Side-chain swaps in a minibinder against a bacterial MaoC-like protein

The target was a bacterial MaoC-like domain-containing protein.

Target sequence: MNAFSELMGVELGPTSWLDVTQERIDAFAAATEDPQWIHTDPERAAGGPFGTTIAHGFLTLSLCVPMLYELMLPGGGMVVNYGVNKVRFPAPVPSGSRIRGRFRVMSAEGTDTGTRVTIEAVIEREGVEKPVCVAELAVLSVS

Starting binder sequence: SKIVRALILRAGQVIIEIFGRNPGNEKGIKKALKAIKQIGKDPKKVAKQLKAVAERFLEKNKGKDTIDVRDMRRIANFLQIMIRVAEKKQREAQ

A model of the two together, with the target as the first chain:
Amino acid sequence: MNAFSELMGVELGPTSWLDVTQERIDAFAAATEDPQWIHTDPERAAGGPFGTTIAHGFLTLSLCVPMLYELMLPGGGMVVNYGVNKVRFPAPVPSGSRIRGRFRVMSAEGTDTGTRVTIEAVIEREGVEKPVCVAELAVLSVS
Amino acid sequence: SKIVRALILRAGQVIIEIFGRNPGNEKGIKKALKAIKQIGKDPKKVAKQLKAVAERFLEKNKGKDTIDVRDMRRIANFLQIMIRVAEKKQREAQ
């Protein structure tokens, strides 16, 4: 019926490795007004529970957007974030980590304005078996 | 399916458009056009051949960060997805 229905049951990705730098973390902290020392103070974080600064969980979630665009054909329609049905952050993302995403279309429903798509996201950190983010994204694809 | 074939053909069209903006890819254009002719018989093979053409372009342009290189990377990723879709449909057809 629609292109997303053809993707059902197919693993999308993995995407390219994406660097989670301190600069990126600091920018997110500023934009979201969450400058907690575990994210933004490397000297204090070195003695902290993670041994280094870590990314905000929601930064990791937000990075699904560029990961998904990496998997889309250029010149396609617009994709709008509609919601997040659930999300977990099973492991931290230390500053300097590389992460990438694997995705799976769970449902696709046609509407008058486009297609409502539910996508499972599993974000992995290089060299670590446990995922750093597991989410179910809800998006609207507008042609 | 008709949708999968159409998506693979669109990927091929975008590859050719990128080659049109990038001199020295005439052999790639020929390979892409030849692959597309087989879409009715073997869309999985077409997707694999188009992905190989895209990957050769990416290797020739390694280290460059242009819109065309980024778009060609996205096309290669998309074609890998189409290959997986075609494989899934073959398994389901027995």
């Amino acid at each position: 019926m629609n292109a997303f229905s053809e993707l059902m049951g197919v693993e999308l990705g993995p995407t390219s490795w994406l660097d989670v730098t301190q600069e990126r973390i600091d920018a997110f902290a500023a934009a979201t007004e969450d400058p907690q020392w575990i994210h933004t103070d490397p000297e204090r974080a070195a003695g902290g529970p993670f041994g280094t600064t870590i990314a905000h969980g929601f930064l990791t979630l937000s990075l699904c957007v560029p990961m998904l665009y990496e998997l889309m054909l250029p010149g396609g329609g617009m994709v709008v974030n509609y919601g997040v049905n659930k999300v977990r952050f099973p492991a931290p993302v230390p500053s300097g980590s590389r992460i990438r995403g694997r995705f799976r279309v769970m449902s696709a429903e046609g509407t008058d304005t486009g297609t409502r798509v539910t996508i499972e996201a599993v974000i992995e950190r290089e060299g670590v078996e446990k995922p750093v983010c597991v989410a179910e994204l809800a998006v609207l694809s507008v042609s | 399916s008709k949708i999968v074939r159409a998506l693979i053909l669109r990927a091929g069209q975008v590859i050719i458009e990128i080659f049109g903006r990038n001199p020295g890819n005439e052999k790639g254009i020929k390979k892409a056009l030849k692959a597309i002719k087989q879409i009715g018989k073997d869309p999985k093979k077409v997707a694999k051949q188009l992905k190989a053409v895209a990957e050769r372009f990416l290797e020739k342009n390694k280290g460059k960060d242009t819109i065309d290189v980024r778009d060609m990377r996205r096309i290669a990723n998309f074609l890998q997805i189409m290959i997986r879709v075609a494989e899934k449909k073959q398994r389901e057809a027995q």

All structures and outcomes below were computed by structure prediction, and none was measured in an experiment.

The first design changed binder serine 1 to lysine and arginine 84 to histidine, and predicted affinity decreased. Ser1 had hydrogen-bonded to target Glu6, whereas lysine held no steady contact. Arg84, in the binder's fourth helix, had packed against target Val10 and hydrogen-bonded to the backbone of Glu11 and Gly13. The shorter histidine only rested against Gly13, and binder Asn77 also lost its hold on target Glu70 and Leu71. The starting sequence remained the incumbent.

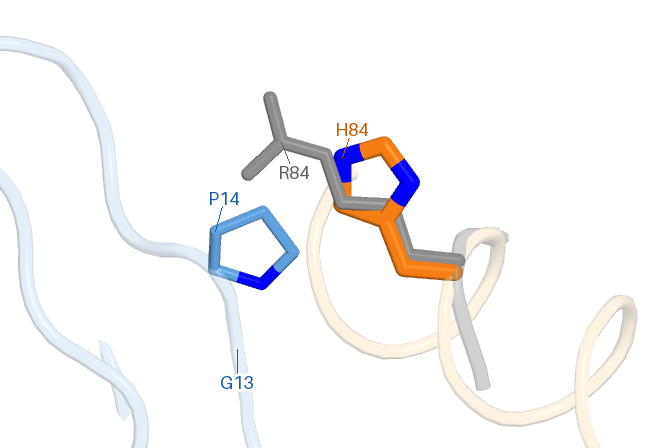
Arginine 84 to histidine near target Gly13 and Pro14, with the old binder overlaid on the new pose (old side chain gray, new orange, target residues blue). Throughout, dashed lines are the polar contacts of just the one model drawn; a bond that most other predictions lack is treated as absent in the text.

Swapping binder serine 1 to glutamate and asparagine 77 to tyrosine decreased predicted affinity sharply. No reliable pose emerged, so the new contacts were unknown. Glutamate may have been repelled by target Glu6, and tyrosine may have been too bulky where the small amide had bonded to the backbone of target Glu70 and packed against Leu71.

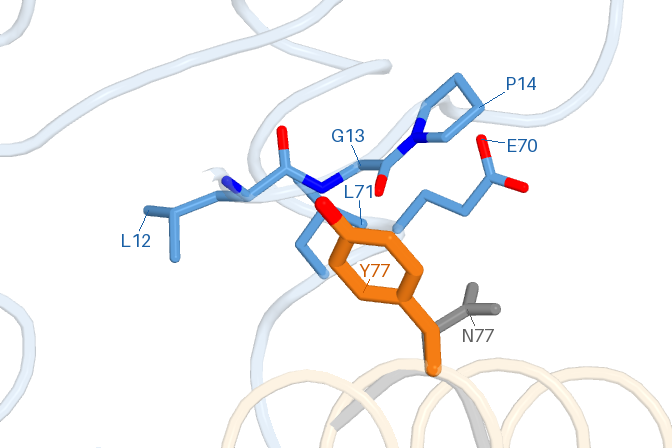
Asparagine 77 to tyrosine, overlaid on the earlier pose near target Glu70 and Leu71.

With binder serine 1 changed to alanine and isoleucine 3 to phenylalanine, predicted affinity decreased. Alanine, lacking a hydroxyl, only grazed target Glu6. Phenylalanine, in the first helix, kept isoleucine's contacts with target Met1 and Glu6 but not Ala3, and binder Val85 lost target Leu7.

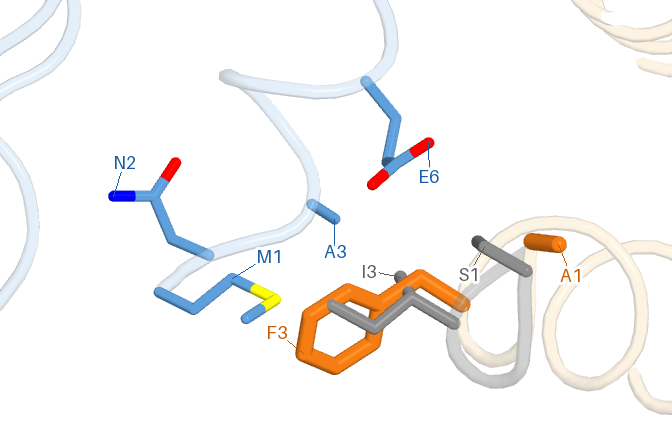
Isoleucine 3 to phenylalanine and serine 1 to alanine beside target Met1, Asn2, Ala3 and Glu6.

The next design swapped binder arginine 74 to leucine and arginine 84 to isoleucine. Predicted affinity decreased greatly, and the binder could not be placed with confidence. Arg74, in the fourth helix, had hydrogen-bonded to the backbone of target Tyr69 and Met72 and packed against Glu70 and Pro74. Neither hydrocarbon replacement could donate hydrogen bonds as the arginines had, a plausible cause of the loss.

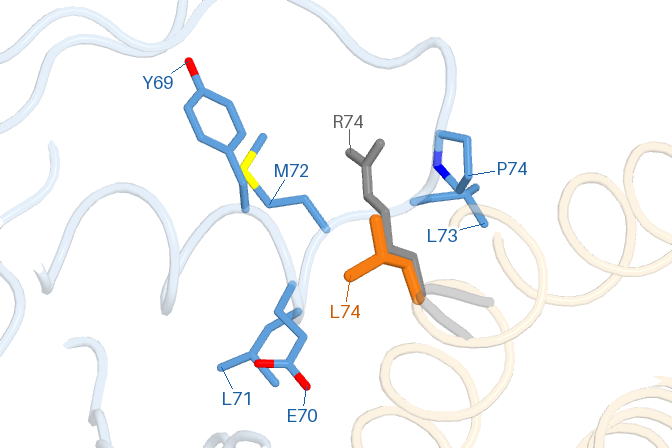
Arginine 74 to leucine, overlaid on the earlier pose beside target Tyr69 through Pro74.

Changing binder serine 1 to valine and isoleucine 81 to alanine also produced a large decrease in predicted affinity. The pose was uncertain, but valine could not have reproduced the hydrogen bond to target Glu6, and alanine was probably too short to cover target Leu12 as Ile81 had.

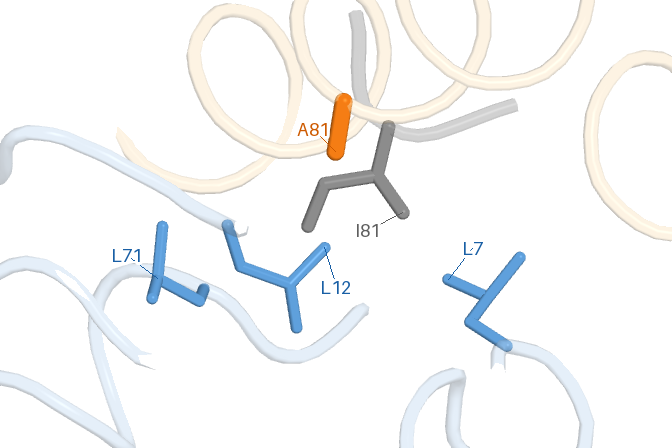
Isoleucine 81 to alanine near target Leu7, Leu12 and Leu71.

When binder arginine 74 went to lysine and phenylalanine 78 to methionine, predicted affinity decreased steeply. The complex had no dependable pose. Lysine preserved the charge but lacked the broad guanidinium group that can bridge backbone carbonyls, suggesting that charge alone was insufficient. Replacing the ring that had lain against target Leu73 may also have contributed.

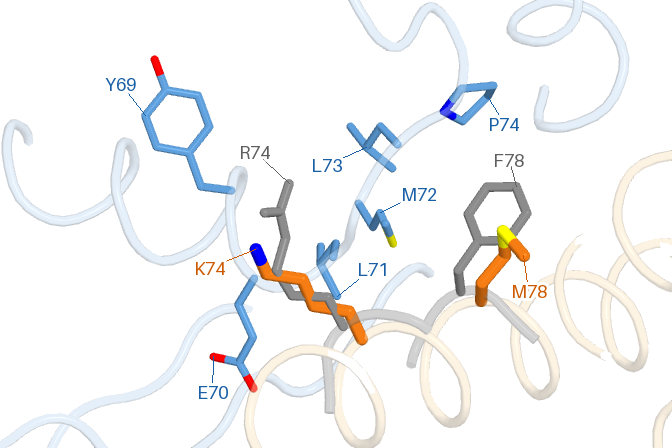
Arginine 74 to lysine and phenylalanine 78 to methionine beside target Tyr69 through Pro74.

Swaps of binder valine 4 to glutamine and alanine 11 to glycine, both in the first helix, decreased predicted affinity. Glutamine lost valine's packing against target Glu6, while glycine, like alanine, only brushed target Leu73 and may have loosened the helix. Binder Ala6 gained contact with target Met1 and binder Asn77 gained a hydrogen bond to target Glu70, but packing against target Leu7 and Leu71 was reduced.

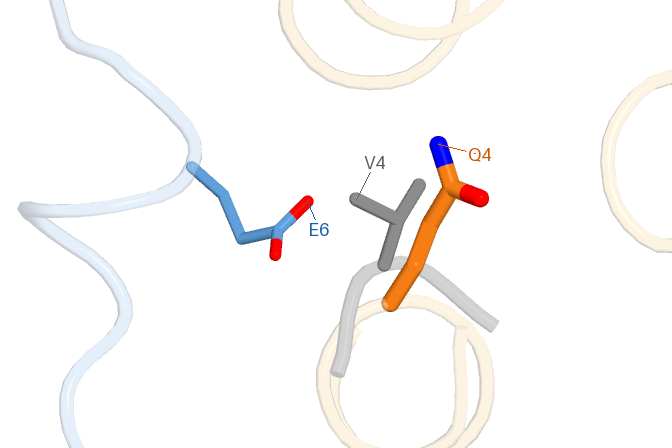
Valine 4 to glutamine beside target Glu6.

A design with binder arginine 10 changed to asparagine and arginine 84 to tryptophan showed a large decrease in predicted affinity. No trustworthy pose was found. Asparagine may have fallen short of target Leu73, on which Arg10 had rested, and a rigid indole was unlikely to reproduce Arg84's bonds to the target backbone.

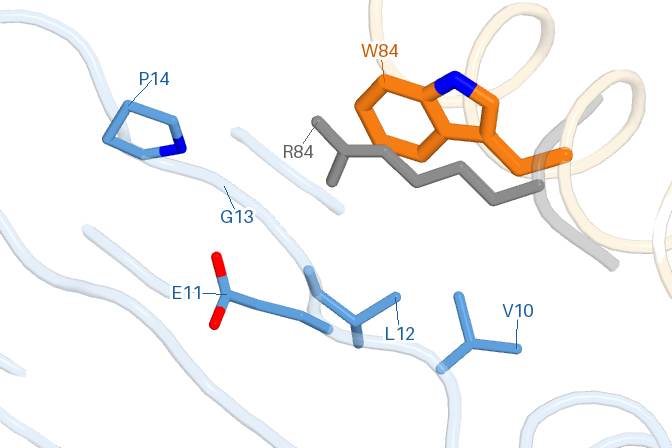
Arginine 84 to tryptophan beside target Val10 through Pro14.

Predicted affinity likewise decreased sharply on swapping binder alanine 11 to valine and arginine 74 to glutamine. Without a settled pose, the cause could only be inferred. Glutamine could donate hydrogen bonds but lacked arginine's reach and charge, while branched valine may have crowded the space near target Leu73.

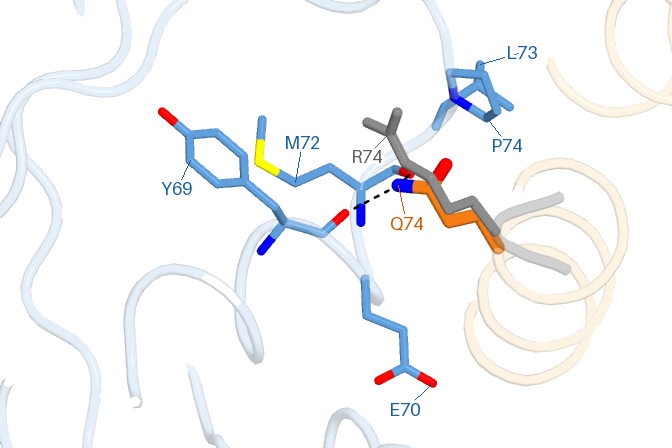
Arginine 74 to glutamine near target Tyr69, Glu70, Met72, Leu73 and Pro74.

Changing binder phenylalanine 78 to valine and leucine 79 to alanine, both in the fourth helix, increased predicted affinity. Valine kept the ring's contact with target Leu73 and added Met72, while position 79 had no steady target contact before or after. Binder Asn77 gained a hydrogen bond to the side chain of target Glu70, although binder Ile75 lost target Pro74 and binder Val85 lost target Leu7. A compact side chain may have fitted this hydrophobic patch better, but neither swap was tested alone. This design became the incumbent, and both swaps were carried forward.

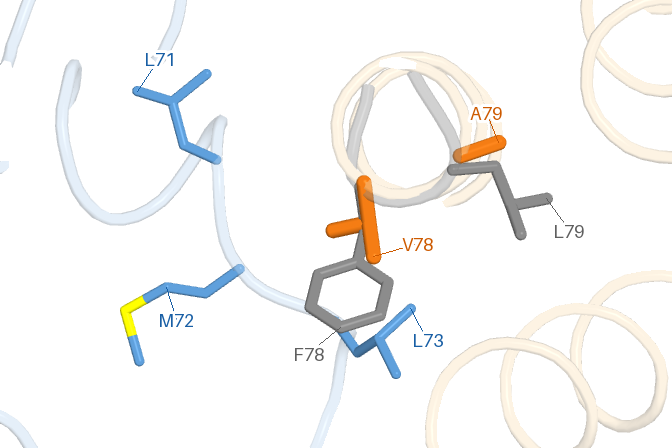
Phenylalanine 78 to valine and leucine 79 to alanine near target Leu71, Met72 and Leu73.

Swapping binder isoleucine 3 to phenylalanine and arginine 10 to lysine left predicted affinity essentially unchanged. In the incumbent, Ile3 lay against target Met1, Asn2 and Ala3; the ring shifted to Ala3 and Glu6. Lysine packed against target Leu73 as arginine had, suggesting that either long chain could serve there. Binder Leu7 and Arg74 added packing on target Leu73 and Met72, respectively, but the incumbent was retained.

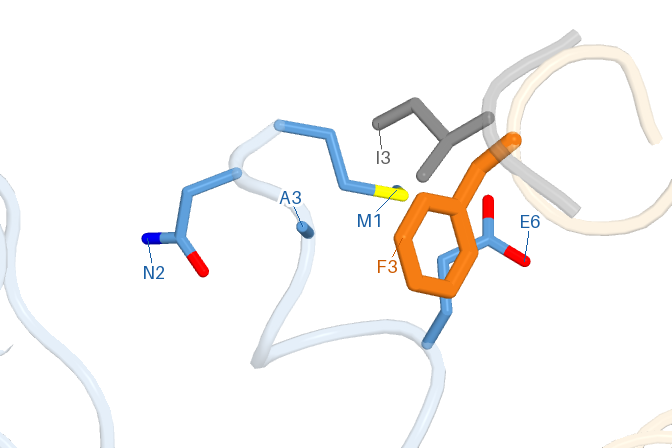
Isoleucine 3 to phenylalanine beside target Met1, Asn2, Ala3 and Glu6.

With binder leucine 7 changed to phenylalanine and lysine 89 to methionine, predicted affinity decreased greatly. The binder's placement became unreliable. Neutral methionine could not maintain Lys89's salt bridge to target Glu6, and the ring may have been too large where Leu7 had only skimmed target Leu73.

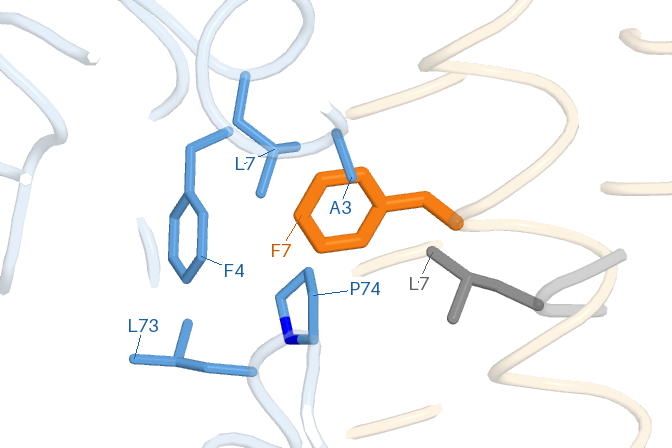
Leucine 7 to phenylalanine near target Ala3, Phe4, Leu7, Leu73 and Pro74.

Swapping binder asparagine 77 to tyrosine and lysine 88 to glycine caused a large decrease in predicted affinity. Again the pose was unresolved. Asn77 had bonded to both the backbone and side chain of target Glu70, an arrangement tyrosine was unlikely to copy. Glycine removed the side chain that had covered target Gly9 and may have weakened the fourth helix.

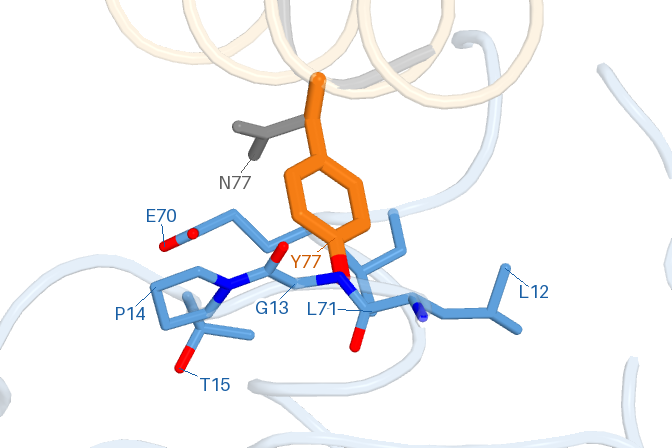
Asparagine 77 to tyrosine, overlaid on the earlier pose near target Glu70 and Leu71.

The combination of binder isoleucine 3 to phenylalanine and arginine 74 to valine decreased predicted affinity sharply. Valine packed against target Glu70, Met72 and Leu73 but lost arginine's hydrogen bonds to the backbone of Tyr69, Met72 and Leu73. Phenylalanine lay against target Ala3, Glu6 and Leu7. Binder Arg10 formed new bonds to the backbone of target Pro74 and Gly75, while binder Val78 lost target Met72 and binder Lys88 lost target Gly9. Since Phe3 had been tolerated alongside Lys10, the removal of Arg74 was the likelier cause.

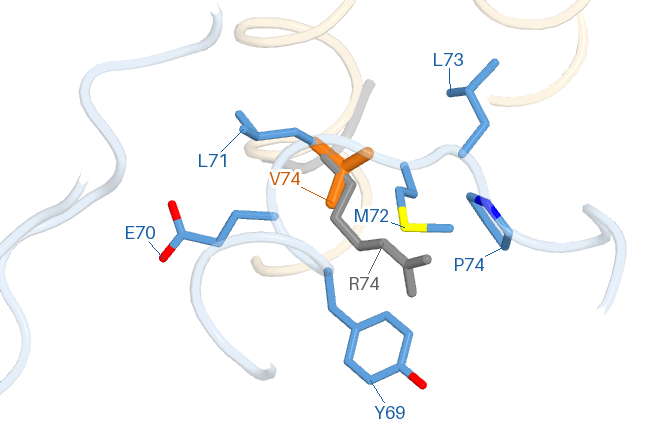
Arginine 74 to valine beside target Tyr69 through Pro74.

Changing binder alanine 11 to glutamate and arginine 84 to tyrosine gave a steep decrease in predicted affinity. No credible pose was obtained. Glutamate would have brought a charge near the hydrophobic target Leu73, and tyrosine, like the other replacements for Arg84, probably could not bridge the backbone of target Glu11 and Gly13.

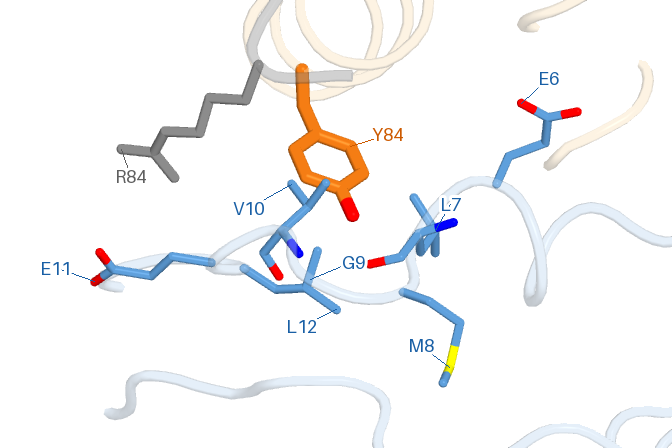
Arginine 84 to tyrosine, overlaid on the earlier pose beside target Glu6 through Leu12.

When binder valine 14 went to isoleucine and glycine 20 to lysine, both in the first helix, predicted affinity increased. Valine had only grazed target Pro74, whereas isoleucine, one carbon larger, packed against its nonpolar ring. Position 20 made no steady target contact in either form, though lysine may have stabilized the helix. The two contributions were not separated, and this design became the incumbent.

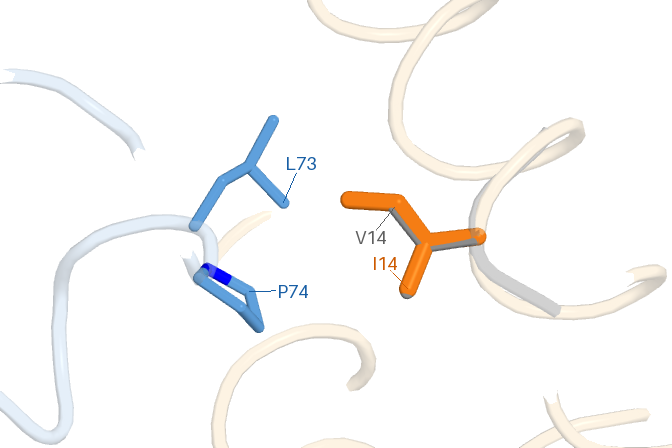
Valine 14 to isoleucine beside target Leu73 and Pro74.

That design was the best overall, with a confidently modelled interface and a large increase in predicted affinity over the start. It carried Ile14, Lys20, Val78 and Ala79.

Final binder sequence: SKIVRALILRAGQIIIEIFKRNPGNEKGIKKALKAIKQIGKDPKKVAKQLKAVAERFLEKNKGKDTIDVRDMRRIANVAQIMIRVAEKKQREAQ

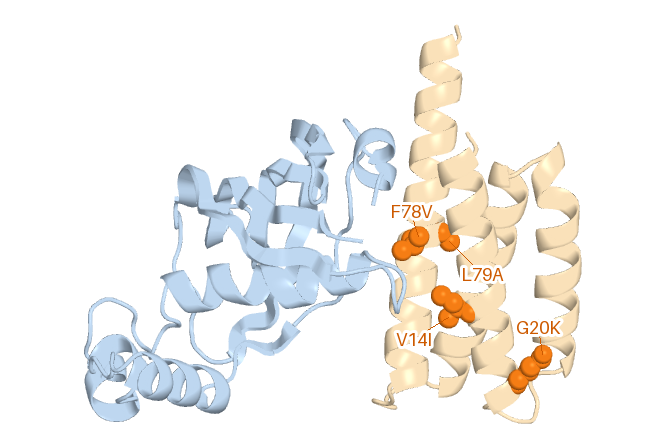
The final complex, with the target pale blue, the binder pale orange and side chains differing from the start as orange spheres.

The predictions favored a binder whose fourth helix hydrogen-bonded to exposed target backbone. Binder Arg74 engaged target Tyr69, Met72 and Leu73, binder Arg84 engaged target Glu11 and Gly13, and the small amide of binder Asn77 held target Glu70. Target Glu6 was met by a hydroxyl at binder position 1 and a positive charge at 89. Aliphatic binder side chains covered the nonpolar surface: Ile14 on target Pro74, Val78 on Met72 and Leu73, Ile81 on Leu12 and Leu71, and Val85 on Val10. Long chains at binder positions 10 and 88 lay against target Leu73 and Gly9, respectively, while position 3 appeared to accept isoleucine or phenylalanine.

The predictions disfavored designs that replaced Arg74, even with lysine, or replaced Arg84, Ser1 or Ala11, or put tyrosine at 77. Single designs also argued against glutamine at 4, a ring at 7, shortening positions 10, 81 or 88, and neutralizing 89. Because all swaps came in pairs, the evidence was firmest where the same position was changed with several different partners.